The target was ketohydroxyglutarate aldolase from Pseudonocardiaceae, or possibly one domain of it.

Target sequence: MDKVVVSVADDSLSQLTAVVAALREAGLEVDDVLEALGMVTGSIAPEALGTLKDVPGVADVERQRVLRLPPS

Starting antibody Fv, numbered sequentially along each chain: VH: QVQLQQSGPELVRPGASVKISCKASGYTFTNYHMNWVKQRPGQGLEWIGWINTYDGDTKYNEKFKGKATLTVDKSSSTAFMQLSSLTSEDSAVYFCATIINRQGMYWGQGTTVTVSS VL: DIVMTQAAFSNPVTLGTSASISCRSSKSLQLIPGMNLLYWYLQRPGQSPQLLIYRASNRASGVPDRFSGSGSGTDFALRISRVEAEDVGVYYCGQLLAEPYTFGTGTKLELK

Predicted structure:
């Protein structure tokens, strides 16, 4: 499971609840909804990541980044 | 180009109310919440709350519940903040600000409210 | 509430040299690994705040590349290379992770 942030499209922000429901149907395990930013966070199987981008109302999907250890 | 044009300065007496306007242009008004922020010298920036410009739903900082009332007029792309029961503590510059493209706040020019006896 | 801490003044700087401004939050600002909801604003004298850096390290549109942001979790910095006279003002960090949204008290950048 990867942590992701889903950005909701500008013209779909008024319908955020419906977009969140569609994201759940697409397999997103929703953690938080940041209404004022139009962002939904959660976890998804890596192979299903592409299907989130196809959900109506989604502008972008950004997944967690691997942290680089500082040089010692 | 995003512009937030606020109403002019207000000089008011204690106990009165004032209503500040914020007219938006250069973006789709109903797509983004409108935030309001208070600035007093030496006290920095305090978030008052936001209003959902599409449906009118609001969220307030607890410190400002009962002090501030947020409303919108979608037809004029204008957000409003009413401040009630004014005291000297309410003398400040008030900003409207909107968060566009998940980037952070884009601010209006500010409205100075001076509460004077 | 998430407390944002900044020093009130930076060391005065000479035009053309670098400046660095620190910001600390009382709680991690990480939304997901690699994304921190920390924002930098500049308020020039007589002006409203202007967005400089979003999500810790991304320059807003139209912001010169001499501004850069770094840090994660609870510790963040804004670096200004080749300081110009127009960079004078008060720099605020702010967080959008949790309501109420909160800001640092501001760091004033002064020229020698």
């Amino acid at each position: 499971m990867d942590k992701v942030v889903v950005s909701v499209a500008d013209d779909s922000l008024s319908q955020l609840t419906a977009v969140v429901a569609a994201l759940r149907e697409a397999g997103l395990e929703v953690d938080d909804v940041l209404e004022a930013l139009g962002m939904v966070t959660g976890s998804i199987a890596p192979e299903a990541l592409g299907t989130l981008k196809d959900v109506p109302g989604v502008a972008d999907v950004e997944r967690q980044r691997v942290l680089r250890l500082p040089p010692s | 180009q995003v512009q937030l044009q606020q109403s002019g300065p207000e000089l008011v007496r204690p106990g009165a109310s004032v209503k500040i306007s914020c007219k938006a242009s250069g973006y789709t008004f109903t797509n983004y919440h409108m935030n309001w922020v208070k600035q007093r010298p030496g006290q920095g920036l305090e978030w008052i709350g936001w209003i959902n410009t599409y449906d009118g739903d609001t969220k307030y900082n607890e410190k400002f519940k009962g002090k501030a009332t947020l409303t919108v007029d979608k037809s004029s792309s204008t957000a409003f903040m009413q401040l009630s029961s004014l005291t000297s503590e309410d003398s400040a510059v008030y900003f409207c600000a909107t968060i566009i493209n998940r980037q952070g706040m884009y601010w209006g020019q500010g409205t100075t409210v001076t509460v004077s006896s | 509430d998430i407390v944002m801490t900044q020093a009130a003044f930076s060391n005065p700087v000479t035009l053309g040299t670098s400046a660095s401004i620190s910001c600390r939050s009382s709680k991690s600002l990480q939304l997901i690994p690699g994304m921190n909801l920390l924002y930098w604003y500049l308020q020039r004298p007589g002006q409203s705040p202007q967005l400089l850096i979003y999500r810790a390290s991304n320059r807003a549109s139209g912001v010169p590349d001499r501004f850069s942001g770094s840090g994660s979790g609870t510790d963040f910095a804004l670096r200004i290379s080749r300081v110009e006279a127009e960079d004078v003002g008060v720099y605020y960090c702010g967080q959008l992770l949790a309501e109420p949204y909160t800001f640092g008290t501001g760091t004033k950048l002064e020229l020698k």

All structures and binding outcomes described here were computed predictions, not measurements.

## Trial 1

Changing heavy-chain tyrosine 54 to tryptophan, light-chain leucine 31 to glutamine and light-chain isoleucine 32 to methionine was predicted to weaken binding relative to the starting design, the initial reference. Tyr54 had touched target Ser14, Leu31 target Val5, Leu34 and Thr41, and Ile32 target Lys3, Val4 and Val5. The variant could not be placed reliably, though polar glutamine plausibly suited that greasy patch poorly.

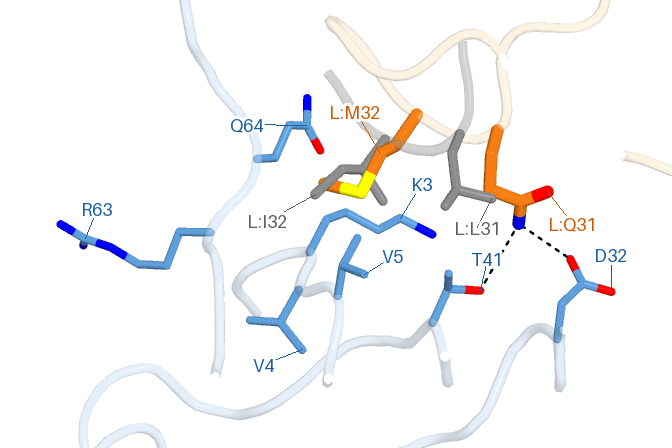
Light-chain leucine 31 to glutamine and isoleucine 32 to methionine near target Val5 and Thr41, with old side chains gray, new ones orange and target residues blue. In every panel, a dashed line is a polar contact in that particular model; the text counts only contacts that most of the models share.

## Trial 2

With heavy-chain asparagine 101 changed to histidine, heavy-chain arginine 102 to leucine and light-chain proline 33 to glycine, the design was predicted to bind far more weakly. Arg102 had lain against target Ser7 and Met39 and hydrogen-bonded to the Val8 backbone, which a leucine side chain cannot do. Glycine also probably loosened a loop that met target Lys3, Gln64 and Arg65. No dependable pose emerged to test either idea.

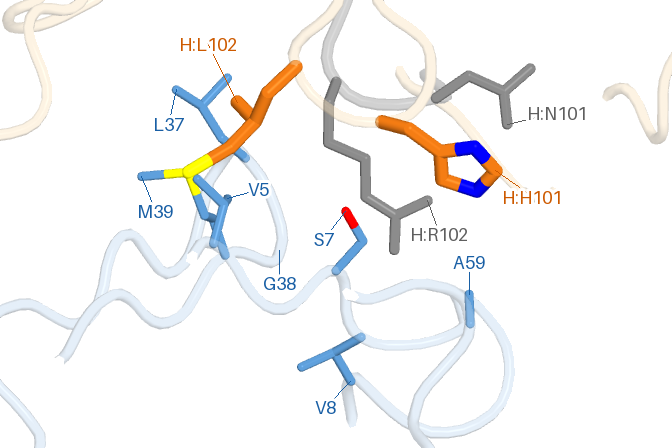
Heavy-chain asparagine 101 to histidine and arginine 102 to leucine near target Ser7, Val8 and Met39.

## Trial 3

Changing heavy-chain asparagine 101 to glutamine left predicted binding about the same. Both amides only grazed target Asp10, so the extra length added little. The reference was retained.

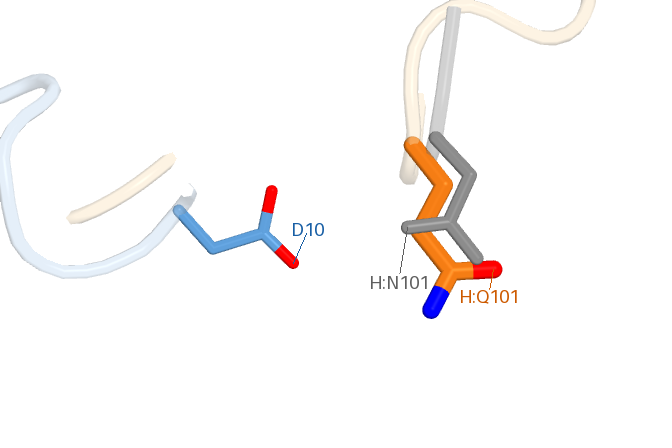
Heavy-chain asparagine 101 to glutamine beside target Asp10.

## Trial 4

Light-chain methionine 35 to tryptophan gave a design predicted to bind more weakly. Flexible methionine had fitted against target Val5 and Glu62. The variant's pose was uncertain, but a broad, rigid ring may have been too large there.

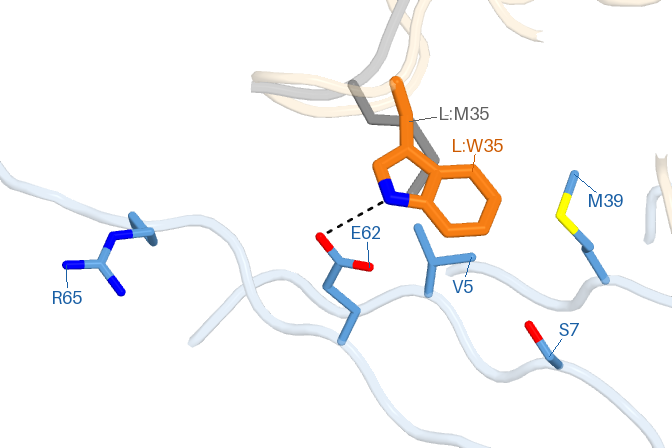
Light-chain methionine 35 to tryptophan near target Val5, Met39 and Glu62.

## Trial 5

Heavy-chain isoleucine 99 to phenylalanine, heavy-chain arginine 102 to lysine and light-chain proline 33 to lysine together weakened predicted binding. Ile99 had rested on target Leu37, where a ring might crowd. Lysine kept Arg102's charge but lacked its flat, multiply hydrogen-bonding tip. Without a trustworthy pose, the cause remained open.

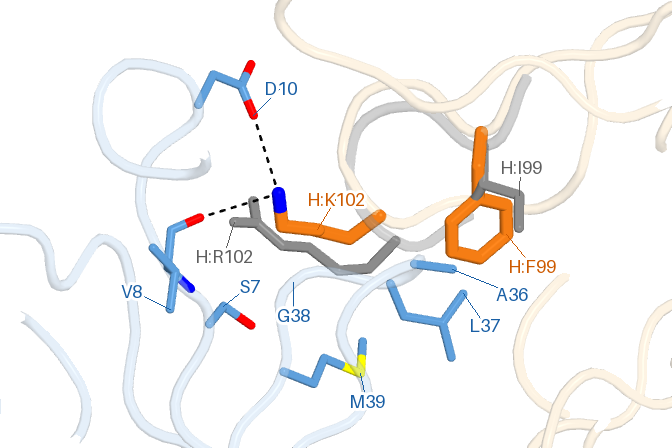
Heavy-chain isoleucine 99 to phenylalanine and arginine 102 to lysine near target Val8, Leu37 and Met39.

## Trial 6

When light-chain leucine 96 was changed to phenylalanine, the design was predicted to bind more weakly. Both side chains contacted target Leu37, so the contacts did not explain the loss. Leucine's shape may simply have fitted better.

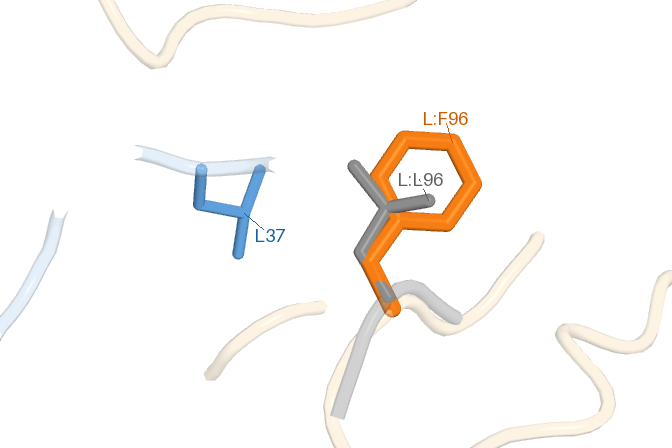
Light-chain leucine 96 to phenylalanine beside target Leu37.

## Trial 7

Weaker binding was predicted after changing heavy-chain tyrosine 32 to serine, heavy-chain arginine 102 to isoleucine and light-chain proline 33 to alanine. Tyr32 had hydrogen-bonded to target Asp10 and covered Leu13. Serine was probably too short to do both, and isoleucine lacked arginine's donors, but the modelled complex was too uncertain to confirm this.

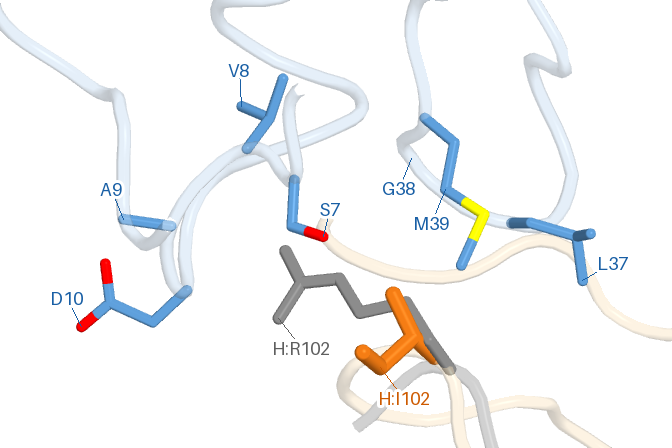
Heavy-chain arginine 102 to isoleucine near target Ser7, Val8 and Met39.

## Trial 8

Heavy-chain tryptophan 50 to glycine, heavy-chain tyrosine 54 to phenylalanine and light-chain isoleucine 32 to histidine were together predicted to weaken binding. Glycine removed the ring that had met target Ala36, and histidine brought polarity beside target Val4 and Val5. Either might have mattered, but no convincing pose was found.

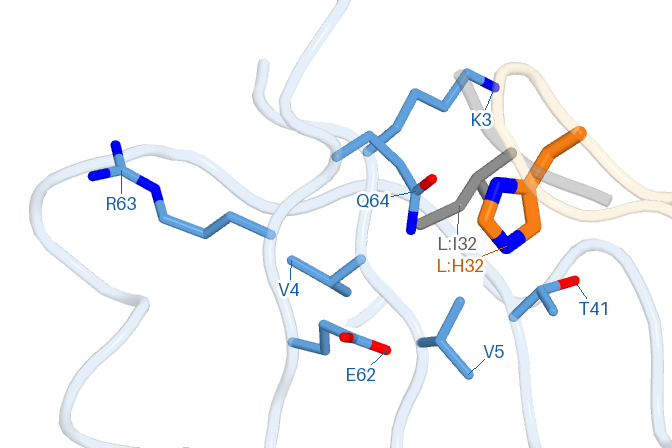
Light-chain isoleucine 32 to histidine near target Lys3, Val4 and Val5.

## Trial 9

A variant changing heavy-chain asparagine 52 to isoleucine, heavy-chain arginine 102 to tryptophan and light-chain leucine 97 to glutamine was predicted to bind far more weakly. Isoleucine could not reproduce Asn52's hydrogen bond to target Glu35, and tryptophan probably fitted arginine's site poorly. Leu97 had only brushed target Leu34. The variant's placement was unresolved.

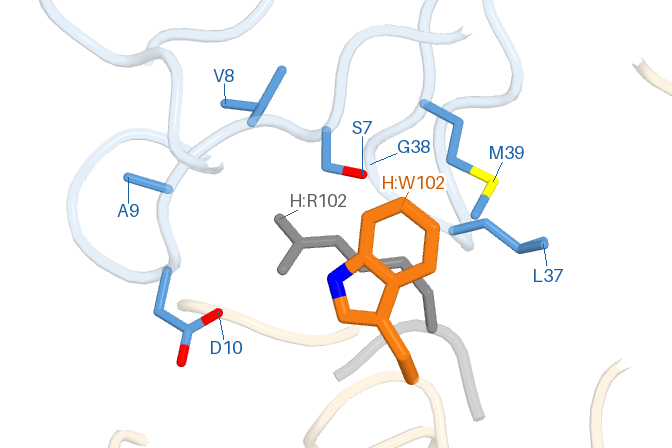
Heavy-chain arginine 102 to tryptophan, laid onto the earlier design's pose, near target Ser7, Val8 and Met39.

## Trial 10

Three light-chain changes, leucine 31 to isoleucine, tyrosine 39 to asparagine and leucine 97 to isoleucine, made little difference to predicted binding and were not kept. Ile31 held target Val5 but lost Leu34 and Thr41, suggesting that Val5 was the more important partner. Positions 39 and 97 had little target contact before or after.

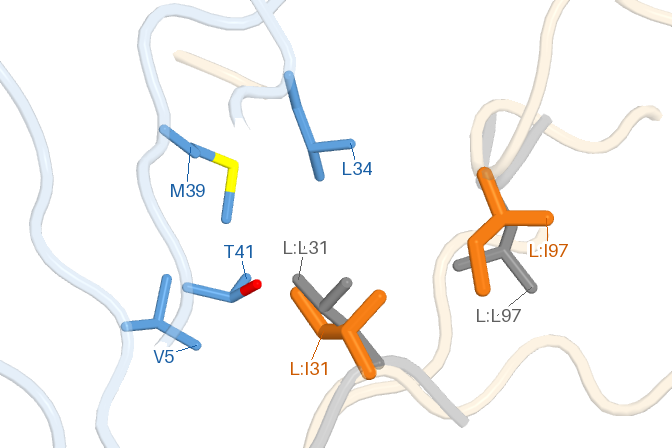
Light-chain leucines 31 and 97 to isoleucine near target Val5, Leu34 and Thr41.

## Trial 11

Predicted binding held steady when heavy-chain tyrosine 32 and tryptophan 50 were changed to phenylalanine and light-chain glycine 34 to serine. Phe32 still covered target Asp10 and Leu13 but lost the hydrogen bond, and heavy-chain Asn52 lost its bond to target Glu35. Phe50 touched target Glu35 and Ala36, while Ser34 bonded to target Gln64. Gains and losses perhaps cancelled, and the reference stood.

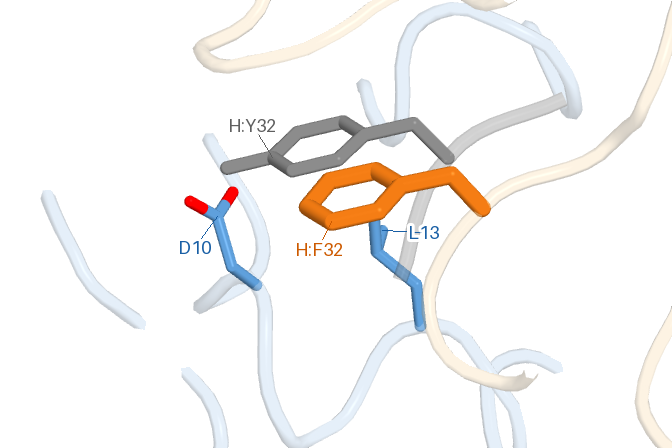
Heavy-chain tyrosine 32 to phenylalanine beside target Asp10 and Leu13.

## Trial 12

Light-chain proline 33 to glutamate was predicted to tighten binding and became the reference. Glu33 kept contact with target Gln64 but gave up proline's contact with Lys3 and the backbone bond to Arg65. Light-chain Ile32 now reached target Glu62, and light-chain Tyr101 reached target Ala36, although some other contacts lapsed. No salt bridge appeared, so the gain may have come from the loop settling differently.

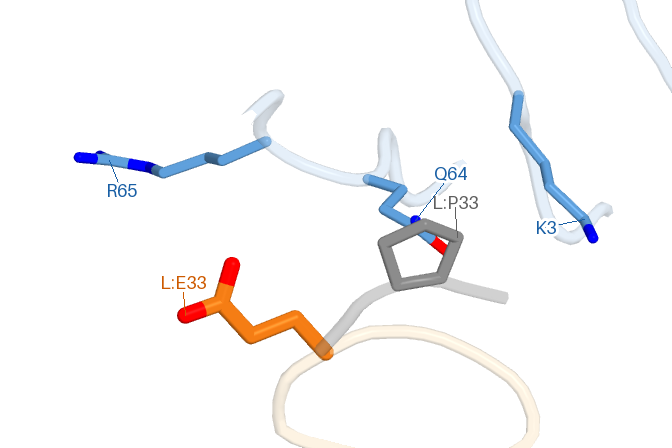
Light-chain proline 33 to glutamate near target Lys3, Gln64 and Arg65.

## Trial 13

Light-chain isoleucine 32 to aspartate was predicted to bind far more weakly. Isoleucine had lain across target Val5, Glu62 and Gln64. Aspartate retained only Gln64 and put a negative charge near Glu62. Lost nonpolar contact and repulsion probably compounded each other, outweighing new hydrogen bonds elsewhere.

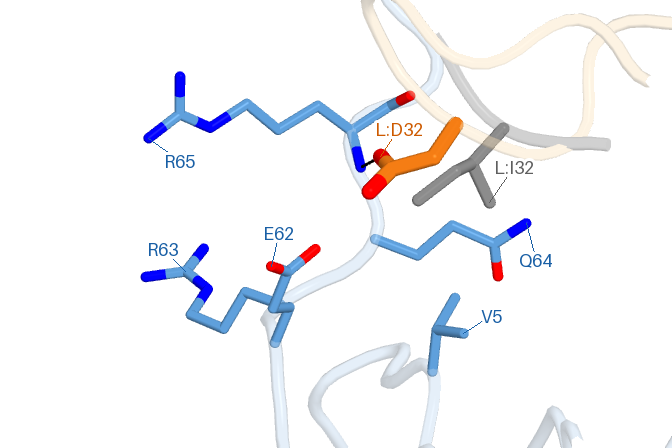
Light-chain isoleucine 32 to aspartate near target Val5, Glu62 and Gln64.

## Trial 14

Changing heavy-chain aspartate 57 to asparagine, heavy-chain asparagine 101 to glutamine and light-chain asparagine 36 to aspartate produced a design predicted to bind more tightly. All three were carried forward. Neutral Asn57 removed a like charge near target Glu35, and light-chain Met35 gained contact with target Val5. Gln101 still only skimmed target Asp10, and Asp36 made no lasting contact. Relieved repulsion was plausible but was not tested alone.

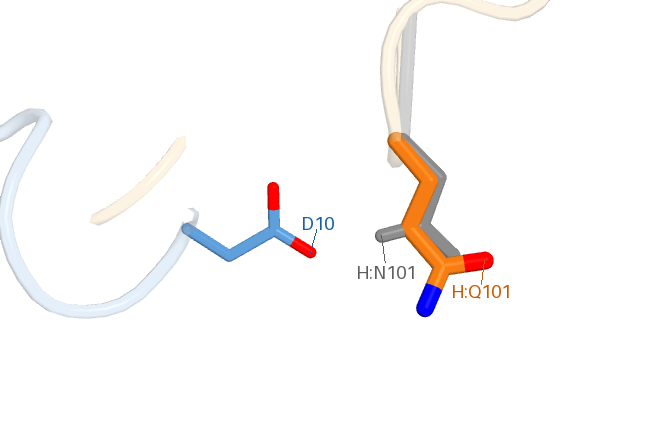
Heavy-chain asparagine 101 to glutamine next to target Asp10.

## Trial 15

Light-chain isoleucine 32 to alanine weakened predicted binding. Of isoleucine's partners, target Lys3, Val5, Glu62 and Gln64, alanine reached only the last. Because no charge was introduced, this suggested that nonpolar bulk itself mattered here.

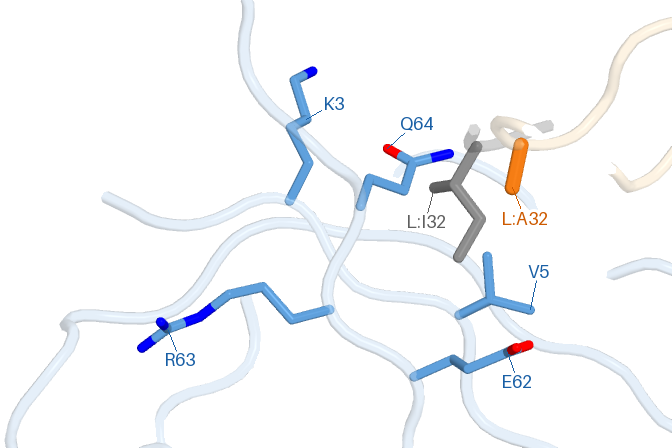
Light-chain isoleucine 32 to alanine near target Lys3, Val5, Glu62 and Gln64.

## Trial 16

Three heavy-chain changes, asparagine 31 to aspartate, tyrosine 32 to aspartate and arginine 102 to valine, were predicted to weaken binding greatly. In the reference, all three residues had engaged target Asp10, through two hydrogen bonds and a salt bridge. These vanished, and Asp32 brought a like charge close instead. Val102 touched target Leu37 and Met39 but lost the Val8 backbone bond. The acidic site had apparently traded complementary partners for repulsion.

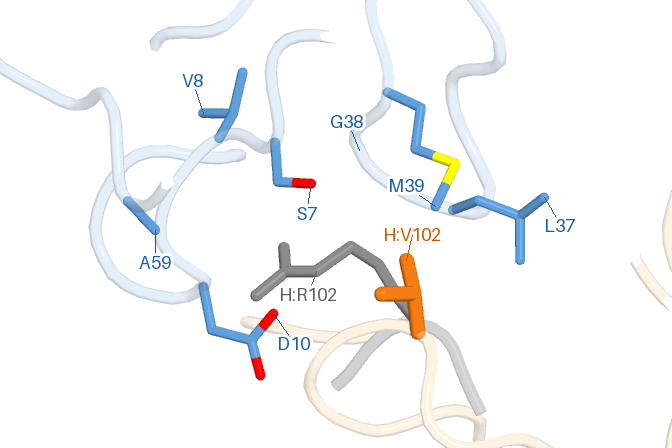
Heavy-chain arginine 102 to valine near target Val8, Asp10, Leu37 and Met39.

## Trial 17

Tighter binding was predicted for heavy-chain glutamine 103 to lysine, heavy-chain methionine 105 to phenylalanine and light-chain leucine 97 to tyrosine, and this variant became the reference. None of the new side chains made substantial target contact. Heavy-chain Arg102, however, exchanged its salt bridge to target Asp10 for contact with target Leu37 and a hydrogen bond to that residue's backbone. The changes may have acted indirectly by reshaping the loop.

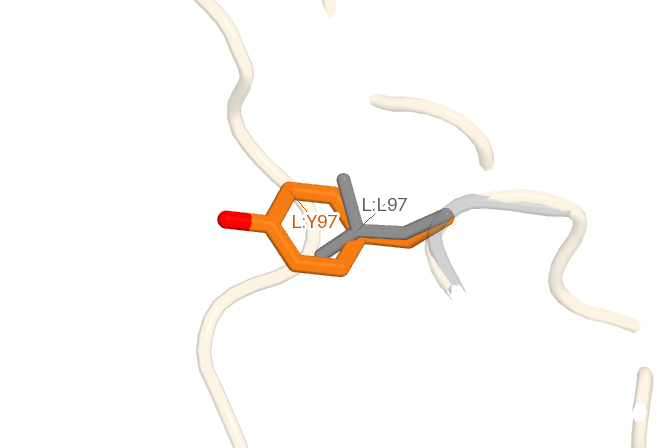
Light-chain leucine 97 to tyrosine, with no target residue close enough to be drawn.

## Trial 18

With light-chain glutamate 33 changed to aspartate, tyrosine 97 to phenylalanine and tyrosine 101 to isoleucine, the design was predicted to bind more weakly. Asp33 added a hydrogen bond to target Gln64, and position 97 remained peripheral, but Ile101 largely lost tyrosine's contact with target Ala36. Heavy-chain His33 lost its bond to target Glu35, and heavy-chain Arg102 regained the Asp10 salt bridge while losing its bond to the Leu37 backbone. The gains apparently did not cover the losses.

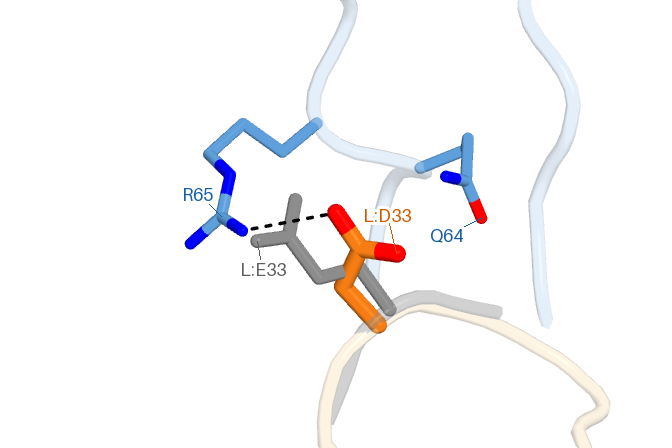
Light-chain glutamate 33 to aspartate near target Gln64 and Arg65.

## The final design and the target's preferences

The best design came from trial 17 and was predicted to bind far more tightly than the start, with a confidently modelled interface. It carried heavy-chain Asn57, Gln101, Lys103 and Phe105, and light-chain Glu33, Asp36 and Tyr97.

Final sequence: VH: QVQLQQSGPELVRPGASVKISCKASGYTFTNYHMNWVKQRPGQGLEWIGWINTYDGNTKYNEKFKGKATLTVDKSSSTAFMQLSSLTSEDSAVYFCATIIQRKGFYWGQGTTVTVSS VL: DIVMTQAAFSNPVTLGTSASISCRSSKSLQLIEGMDLLYWYLQRPGQSPQLLIYRASNRASGVPDRFSGSGSGTDFALRISRVEAEDVGVYYCGQLYAEPYTFGTGTKLELK

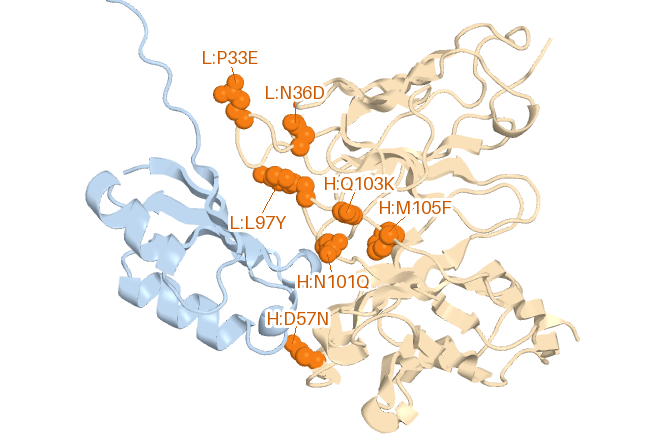
The final complex, with the target pale blue, the binder pale orange and side chains differing from the start as orange spheres.

On the heavy chain, the predictions favored Arg102, which bonded to the target Val8 and Leu37 backbones and lay against Met39. Every variant replacing it fared worse, although each carried other changes. They also favored an aromatic residue at 32 over target Asp10 and Leu13, another at 50, and hydrogen-bond donors at 31, 33 and 52 facing target Asp10 and Glu35.

Aliphatic side chains suited the nonpolar patches: light-chain Leu31, Ile32 and Met35 around target Val5, and heavy-chain Ile99 and light-chain Leu96 against target Leu37. Light-chain Tyr101 covered target Ala36, and glutamate was preferred to proline at light-chain 33, beside target Gln64.

The predictions argued against enlarging light-chain 35 or 96 to aromatic rings, shrinking light-chain 32, and placing acidic side chains close to target Asp10, Glu35 or Glu62.